An exposed loop that runs from valine and proline into a pair of glutamates asks a binder to match nonpolar and charged surfaces side by side. Nearby strands and a helix add a different mix, with hydrophobic side chains among arginines and a lysine. Together they form the site on this target, a GCN5 N-acetyltransferase from Paenibacillus.

Target sequence: MRIKLMTPEEWPIYQSRIVAFAVRYGDRRLTAAALKRLRQLEPSALVPVPAEETPSSAIIVALQDGKLTGFAFAEGAGEKTCIVVTHPDSRGLGIASQLLLRLRSYFGRLSCRVASDNAASMAACFNAGMIAVGLSPGPTGKPTLRFETPDSIPAKS

Starting antibody Fv: VH: QVQLVQSGAEVKKPGSSVKVSCKASGGSFIINPISWVRQAPGQGLEWMGGILLLFDDINYAQKFQGRVTITADESTSTAYMELSSLRSEDTAVYYCARGKRHQWYLHFWGQGTLVTVSS VL: DIVMTQSPDSLAVSLGERATINCKSSQSNPLGHLLYRFLAWYQQKPGQPPKLLIYWGDRRESGVPDRFSGSGSGTDFTLTISSLQAEDVAVYYCQQFLTRPLTFGQGTKVEIK

Nothing here has been assayed: all structures and effects on binding are a model's predictions. Antibody residues are marked VH or VL and numbered sequentially along each chain, while unmarked residues belong to the target. Each design is made from, and compared with, the best one so far, called the parent.

## Design 1: VH 101

In CDR-H3, VH R101 rests against the target's A51. What does VH R101→K do?

Prediction: The replacement is expected to improve binding and is carried forward. Lysine still meets A51, and VL Y36 gains packing against V49 and P50 and a hydrogen bond to E53. The smaller cation may let the Fv settle differently against the loop.

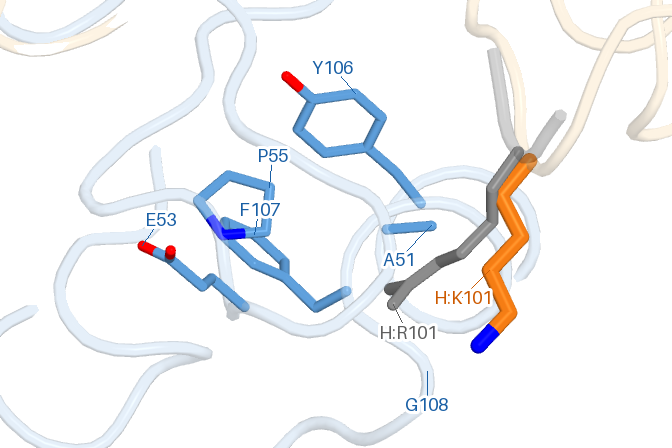
VH R101→K near A51 and Y106, with the old side chain gray, the new one orange and target residues blue. In every panel, a dashed line is a polar contact in that particular model; the description keeps to bonds found in a majority of the models.

## Design 2: VH 54 and 55

In CDR-H2, VH L54 meets R102 through packing and a backbone hydrogen bond, while VH F55 lies against K4, L5, I60 and Y106. How do VH L54→D and VH F55→M fare?

Prediction: The pair is modelled as strongly deleterious, and no reliable pose emerges. Losing nonpolar bulk from this patch is a plausible cause, though neither replacement is isolated.

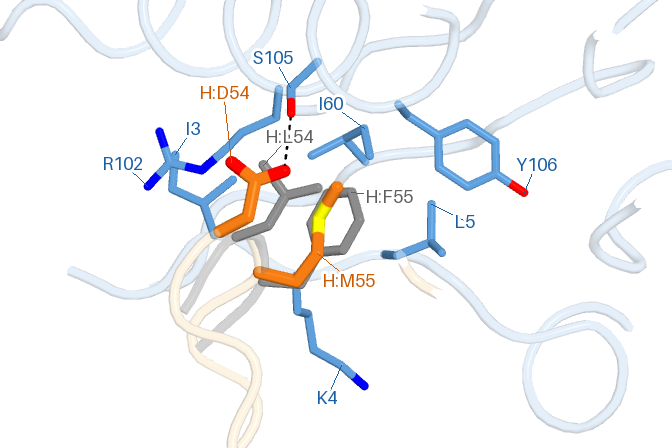
VH L54→D and VH F55→M beside L5, I60, R102 and Y106.

## Design 3: VL 59 and 97

VL R59 in CDR-L2 touches P50 and forms salt bridges with E52 and E53, whereas VL F97 in CDR-L3 has no lasting target contact. What follows from VL R59→Y with VL F97→A?

Prediction: Binding is expected to be severely impaired. The Fv cannot be placed with confidence. Removing the charge facing the glutamates probably contributes, and alanine might also leave a cavity within the antibody.

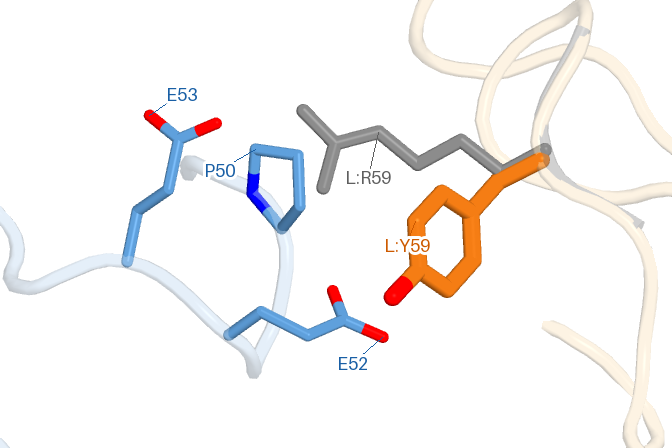
VL R59→Y, superimposed on the parent's pose, with P50, E52 and E53.

## Design 4: VL 55 and 59

Framework residue VL Y55 touches and hydrogen-bonds to E52, and VL R59 pairs with E52 and E53 beside P50. What if VL Y55→R and VL R59→W relocate the positive charge?

Prediction: The computed effect is highly deleterious. VL R55 forms a salt bridge with E52, but VL W59 retains only P50, and CDR-H3 loses contacts with Y106 and A51. An arginine elsewhere apparently cannot stand in for one that reaches both glutamates.

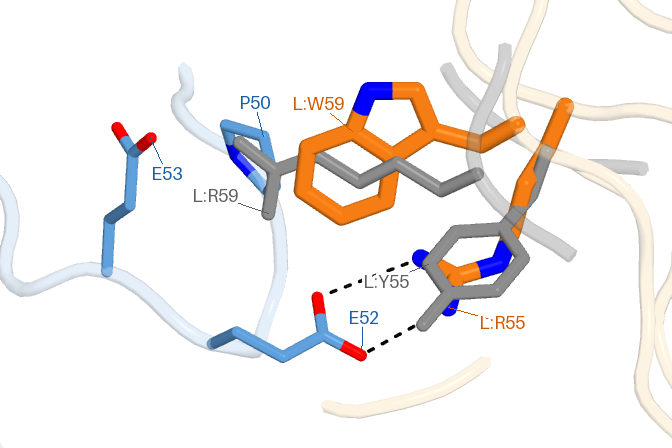
VL Y55→R and VL R59→W facing P50, E52 and E53.

## Design 5: VH 101 and VL 36

VH K101 touches A51, and VL Y36 in CDR-L1 lies along V49, P50 and E53, hydrogen-bonding to the glutamate. What comes of VH K101→R with VL Y36→F?

Prediction: Together they greatly impair modelled binding. Arginine keeps A51 and bonds to the Y106 backbone, but VH H102 loses its own bond there, VH Q103 leaves A51, and VL F36 makes no stable contact. Undoing the earlier lysine replacement probably explains part of the loss; the phenylalanine's share is unclear.

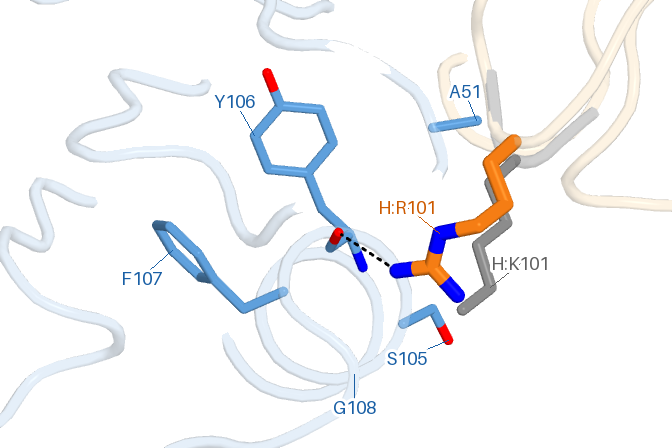
VH K101→R near A51, S105 and Y106.

## Design 6: VH 55 and VL 33

VH F55 sits among K4, L5, I60 and Y106, and VL H33 in CDR-L1 touches S44. How does the complex respond to VH F55→E and VL H33→L?

Prediction: Computed binding is badly impaired, with no trustworthy pose. Placing a carboxylate against L5 and I60 would mean stripping it of water, a likely penalty even with K4 nearby. The VL replacement may also contribute.

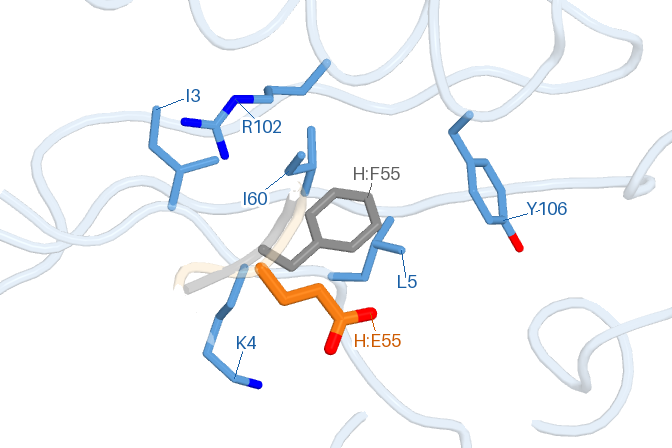
VH F55→E among K4, L5, I60 and Y106.

## Design 7: VL 59

VL R59 lies against P50 while pairing with E52 and E53. What does VL R59→Y do alone?

Prediction: It is predicted to be strongly deleterious. Tyrosine keeps P50 and hydrogen-bonds to E53, but the salt bridges vanish, and VL Y36 loses its packing on V49 and P50 and its bond to E53. A neutral donor seems a poor substitute for a cation at this acidic stretch.

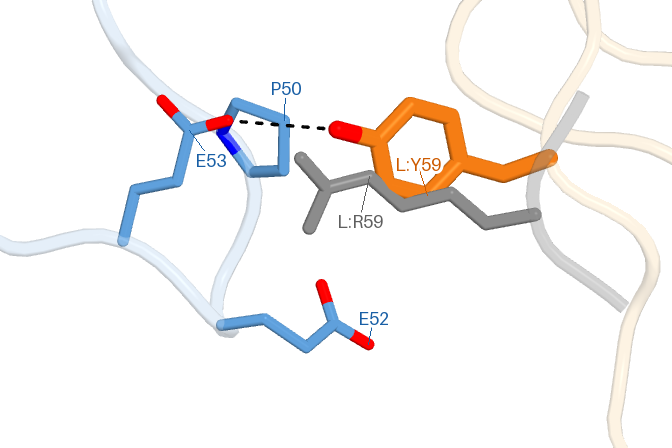
VL R59→Y beside P50, E52 and E53.

## Design 8: VL 38 and 56

VL F38 in CDR-L1 covers V47 and P48, and VL W56 in CDR-L2 spans P48, V49 and P50. What is the effect of VL F38→W with VL W56→V?

Prediction: The combination is expected to impair binding greatly. VL W38 meets the same residues as before, while VL V56 reaches only P50. VH K101 gains a bond to the A51 backbone as VH Q103 loses that residue. Prolines stack well on aromatic faces, and valine is probably too small to provide similar cover.

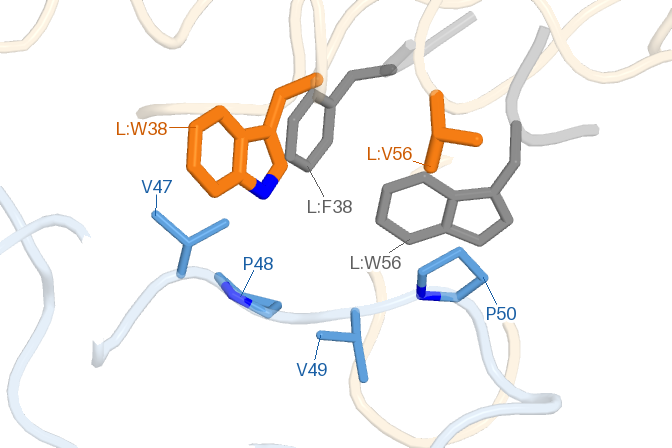
VL F38→W and VL W56→V along V47, P48, V49 and P50.

## Design 9: VH 56 and VL 34

VH D56 in CDR-H2 rests on R2, makes a backbone hydrogen bond with it, and bonds to the I3 backbone. VL L34 in CDR-L1 has no persistent contact in this parent. What about VH D56→I with VL L34→N?

Prediction: The modelled result is highly deleterious. VH I56 only grazes M1 and I3, VL N34 finds no partner, and some CDR-H3 and VL Y36 contacts disappear. Isoleucine's side chain cannot hydrogen-bond, which may loosen the hold on the target's strand.

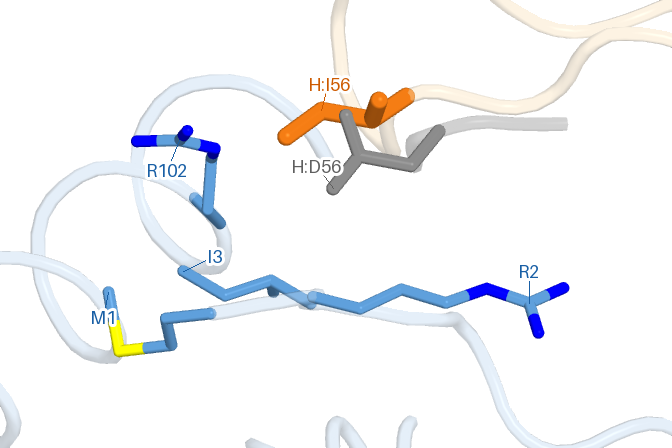
VH D56→I near M1, R2, I3 and R102.

## Design 10: VH 52 and 58

Neither VH L52 nor VH I58, both in CDR-H2, consistently touches the target. What happens with VH L52→Y and VH I58→V?

Prediction: The pair is predicted to be beneficial, and this design becomes the parent. VH Y52 just brushes Y106 and VH V58 stays out of contact, but VH L54 now reaches S105 and VH F55 reaches I3. The gain may come from repositioning these neighbours, and neither replacement can be credited alone.

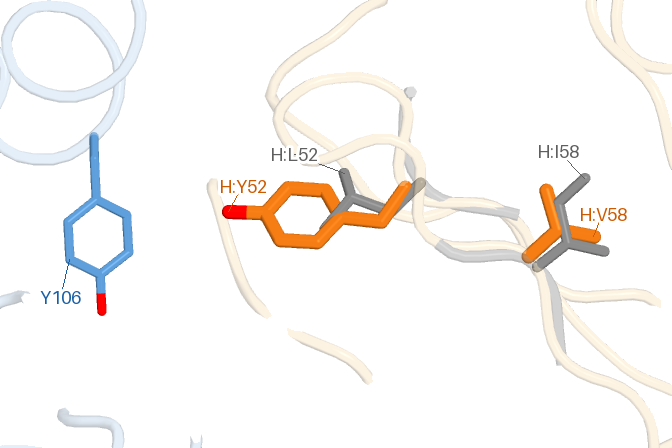
VH L52→Y and VH I58→V with the target's Y106.

## Design 11: VH 55 and VL 31

VH F55 now contacts I3, K4, L5, I60, R102 and Y106, while VL L31 in CDR-L1 meets P8 and E9. Where do VH F55→W and VL L31→K lead?

Prediction: Modelled binding is severely impaired, and the Fv adopts another pose. VH W55 lies among M6, Y14, R17, V61, L63 and L68, with hydrogen bonds to E10 and R17, and VL K31 has no steady partner. Tryptophan may be too large for the original patch, although the lysine could also drive the shift.

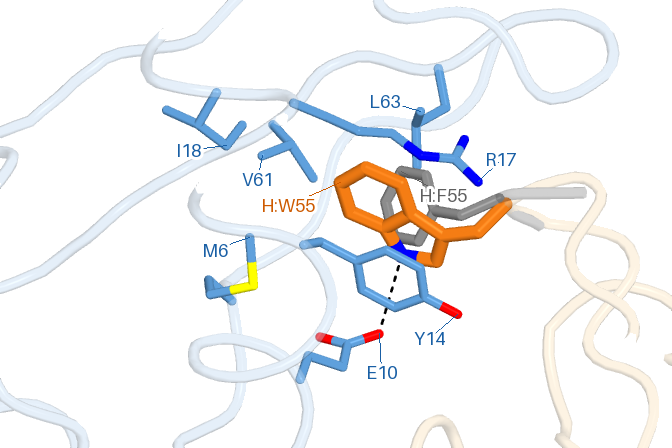
VH F55→W in an overlay of the two designs, with M6, E10, Y14 and R17.

## Design 12: VL 56

VL W56 stretches across P48, V49 and P50. How does VL W56→V fare by itself?

Prediction: This replacement is computed to be strongly deleterious. Valine has no stable hold on the target, and VH Q103 loses A51. New contacts from VL L31 to P43 and VL Y55 to P50 do not compensate, suggesting that the loop needs the broad indole surface.

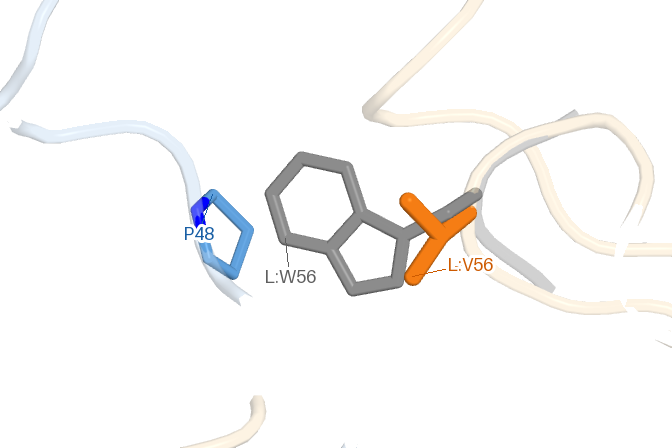
VL W56→V near P48, with the two designs superimposed.

## Design 13: VH 56 and 103

VH D56 holds R2 and I3 and, in this parent, forms a salt bridge with R102. VH Q103 in CDR-H3 bonds to the V49 backbone and touches P50 and A51. What do VH D56→T and VH Q103→M change?

Prediction: They are expected to impair binding. Threonine preserves the strand contacts but not the salt bridge, and methionine lies along P48, V49 and P50 without the hydrogen bond. VH L54, VL W56 and VL R59 also lose some packing. The missing polar interactions are a likely cause.

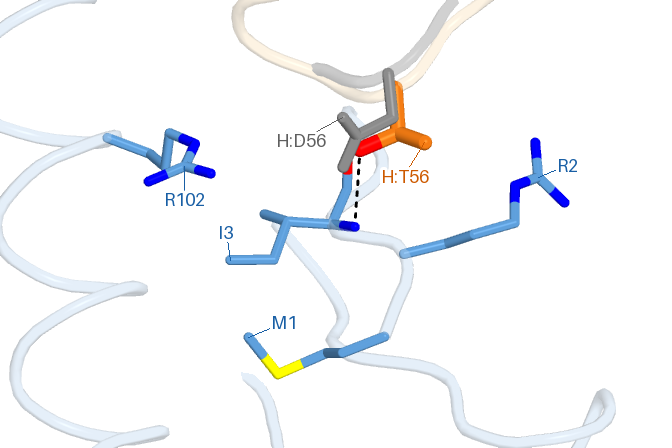
VH D56→T beside R2, I3 and R102.

## Design 14: VH 57 and 106

VH D57 in CDR-H2 and VH L106 in CDR-H3 both lack regular contact with the target. What results from VH D57→T and VH L106→F?

Prediction: Computed binding improves, and both replacements join the parent. Neither new side chain engages the target steadily, so the contacts do not explain the gain.

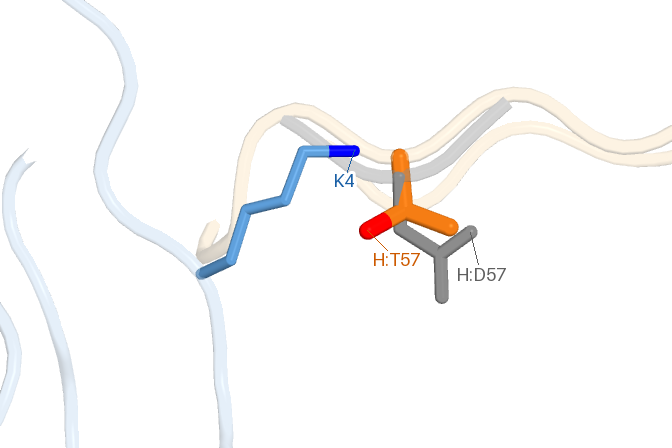
VH D57→T with the target's K4.

## Design 15: VL 36

VL Y36 lies against V49 and P50 and hydrogen-bonds to E53. What does VL Y36→P do?

Prediction: The replacement is predicted to be roughly neutral, and the parent is retained. Proline makes no lasting contact, so the tyrosine's interactions may be dispensable here, or a stiffer CDR-L1 may offset their loss.

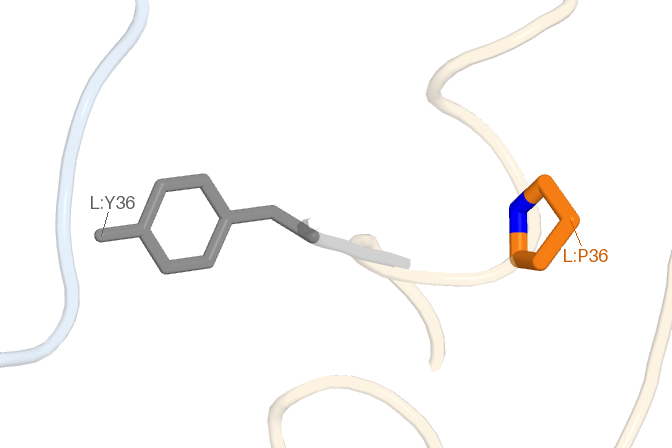
VL Y36→P in an overlay of the two designs.

## Design 16: VH 31 and 55

VH I31 in CDR-H1 skims S105, and VH F55 nestles among I3, K4, L5, I60 and Y106. How do VH I31→F and VH F55→G turn out?

Prediction: They are modelled as highly deleterious, leaving the pose uncertain. Glycine has no side chain to fill the patch, and a ring added in another loop apparently does not make up for it.

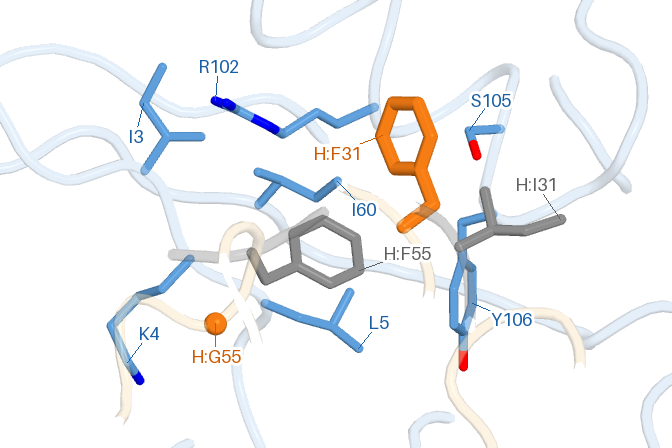
VH I31→F and VH F55→G near L5, I60, S105 and Y106.

## Design 17: VH 53 and 55

VH L53 in CDR-H2 lightly touches R102, while VH F55 occupies the patch around L5, I60 and Y106. What if VH L53→V accompanies VH F55→G?

Prediction: Binding is expected to be greatly impaired. VH V53 still brushes R102, and VH G55 scarcely reaches K4 and L5. VH D56 gains a salt bridge with R2 but loses its packing there and its links to I3 and R102, while VH I31 settles onto S105. The phenyl ring probably both fills the patch and positions its neighbour.

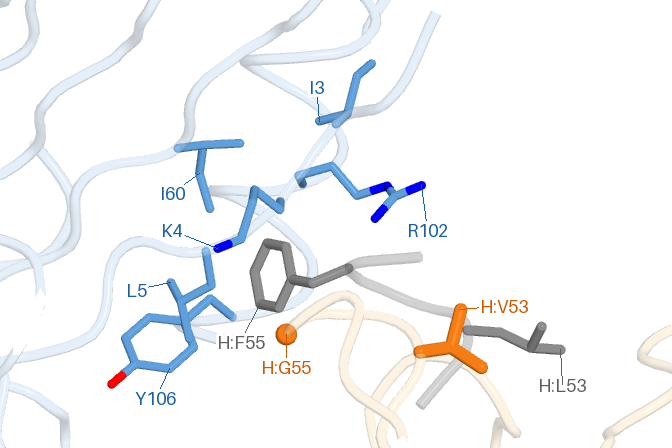
VH L53→V and VH F55→G near K4, L5, I60 and R102.

## What the target asks of a binder

The best overall is design 14, predicted to bind far better than the starting Fv. It carries VH L52→Y, VH D57→T, VH I58→V, VH R101→K and VH L106→F, with VL unchanged.

Final sequence: VH: QVQLVQSGAEVKKPGSSVKVSCKASGGSFIINPISWVRQAPGQGLEWMGGIYLLFDTVNYAQKFQGRVTITADESTSTAYMELSSLRSEDTAVYYCARGKKHQWYFHFWGQGTLVTVSS VL: DIVMTQSPDSLAVSLGERATINCKSSQSNPLGHLLYRFLAWYQQKPGQPPKLLIYWGDRRESGVPDRFSGSGSGTDFTLTISSLQAEDVAVYYCQQFLTRPLTFGQGTKVEIK

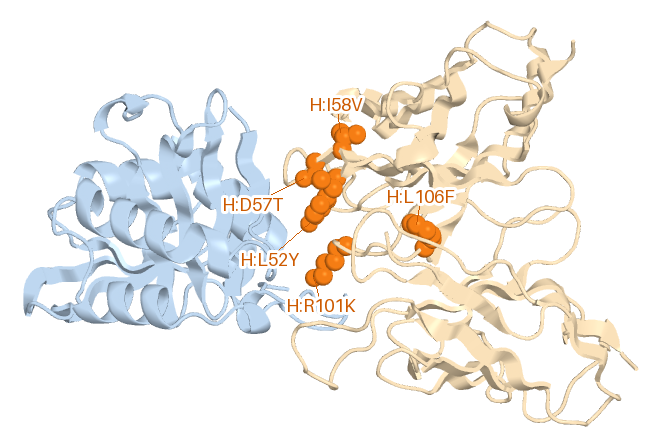
The whole final complex, with the target pale blue, the binder pale orange and side chains that differ from the start as orange spheres.

At the strands and helix, the predictions favor a phenyl ring at VH 55 against I3, K4, L5, I60 and Y106. It is flanked by nonpolar VH L54 on the helix and acidic VH D56, which links the I3 backbone and R102. Every design that changes these residues fares worse, although each also carries a second replacement.

Along the loop, they favor a broad aromatic at VL 56 over P48 to P50 and an arginine at VL 59 facing E52 and E53, both supported by single replacements. VL F38, VL Y55, VH H102 and VH Q103 add packing or hydrogen bonds. Lysine is preferred to arginine at VH 101, while VL 36 tolerates proline.

The predictions argue against shrinking the central aromatics or neutralizing the salt bridges. The modelled gains come from keeping those anchors while making a conservative change in CDR-H3 and adjusting nearby VH positions that have little direct contact with the target.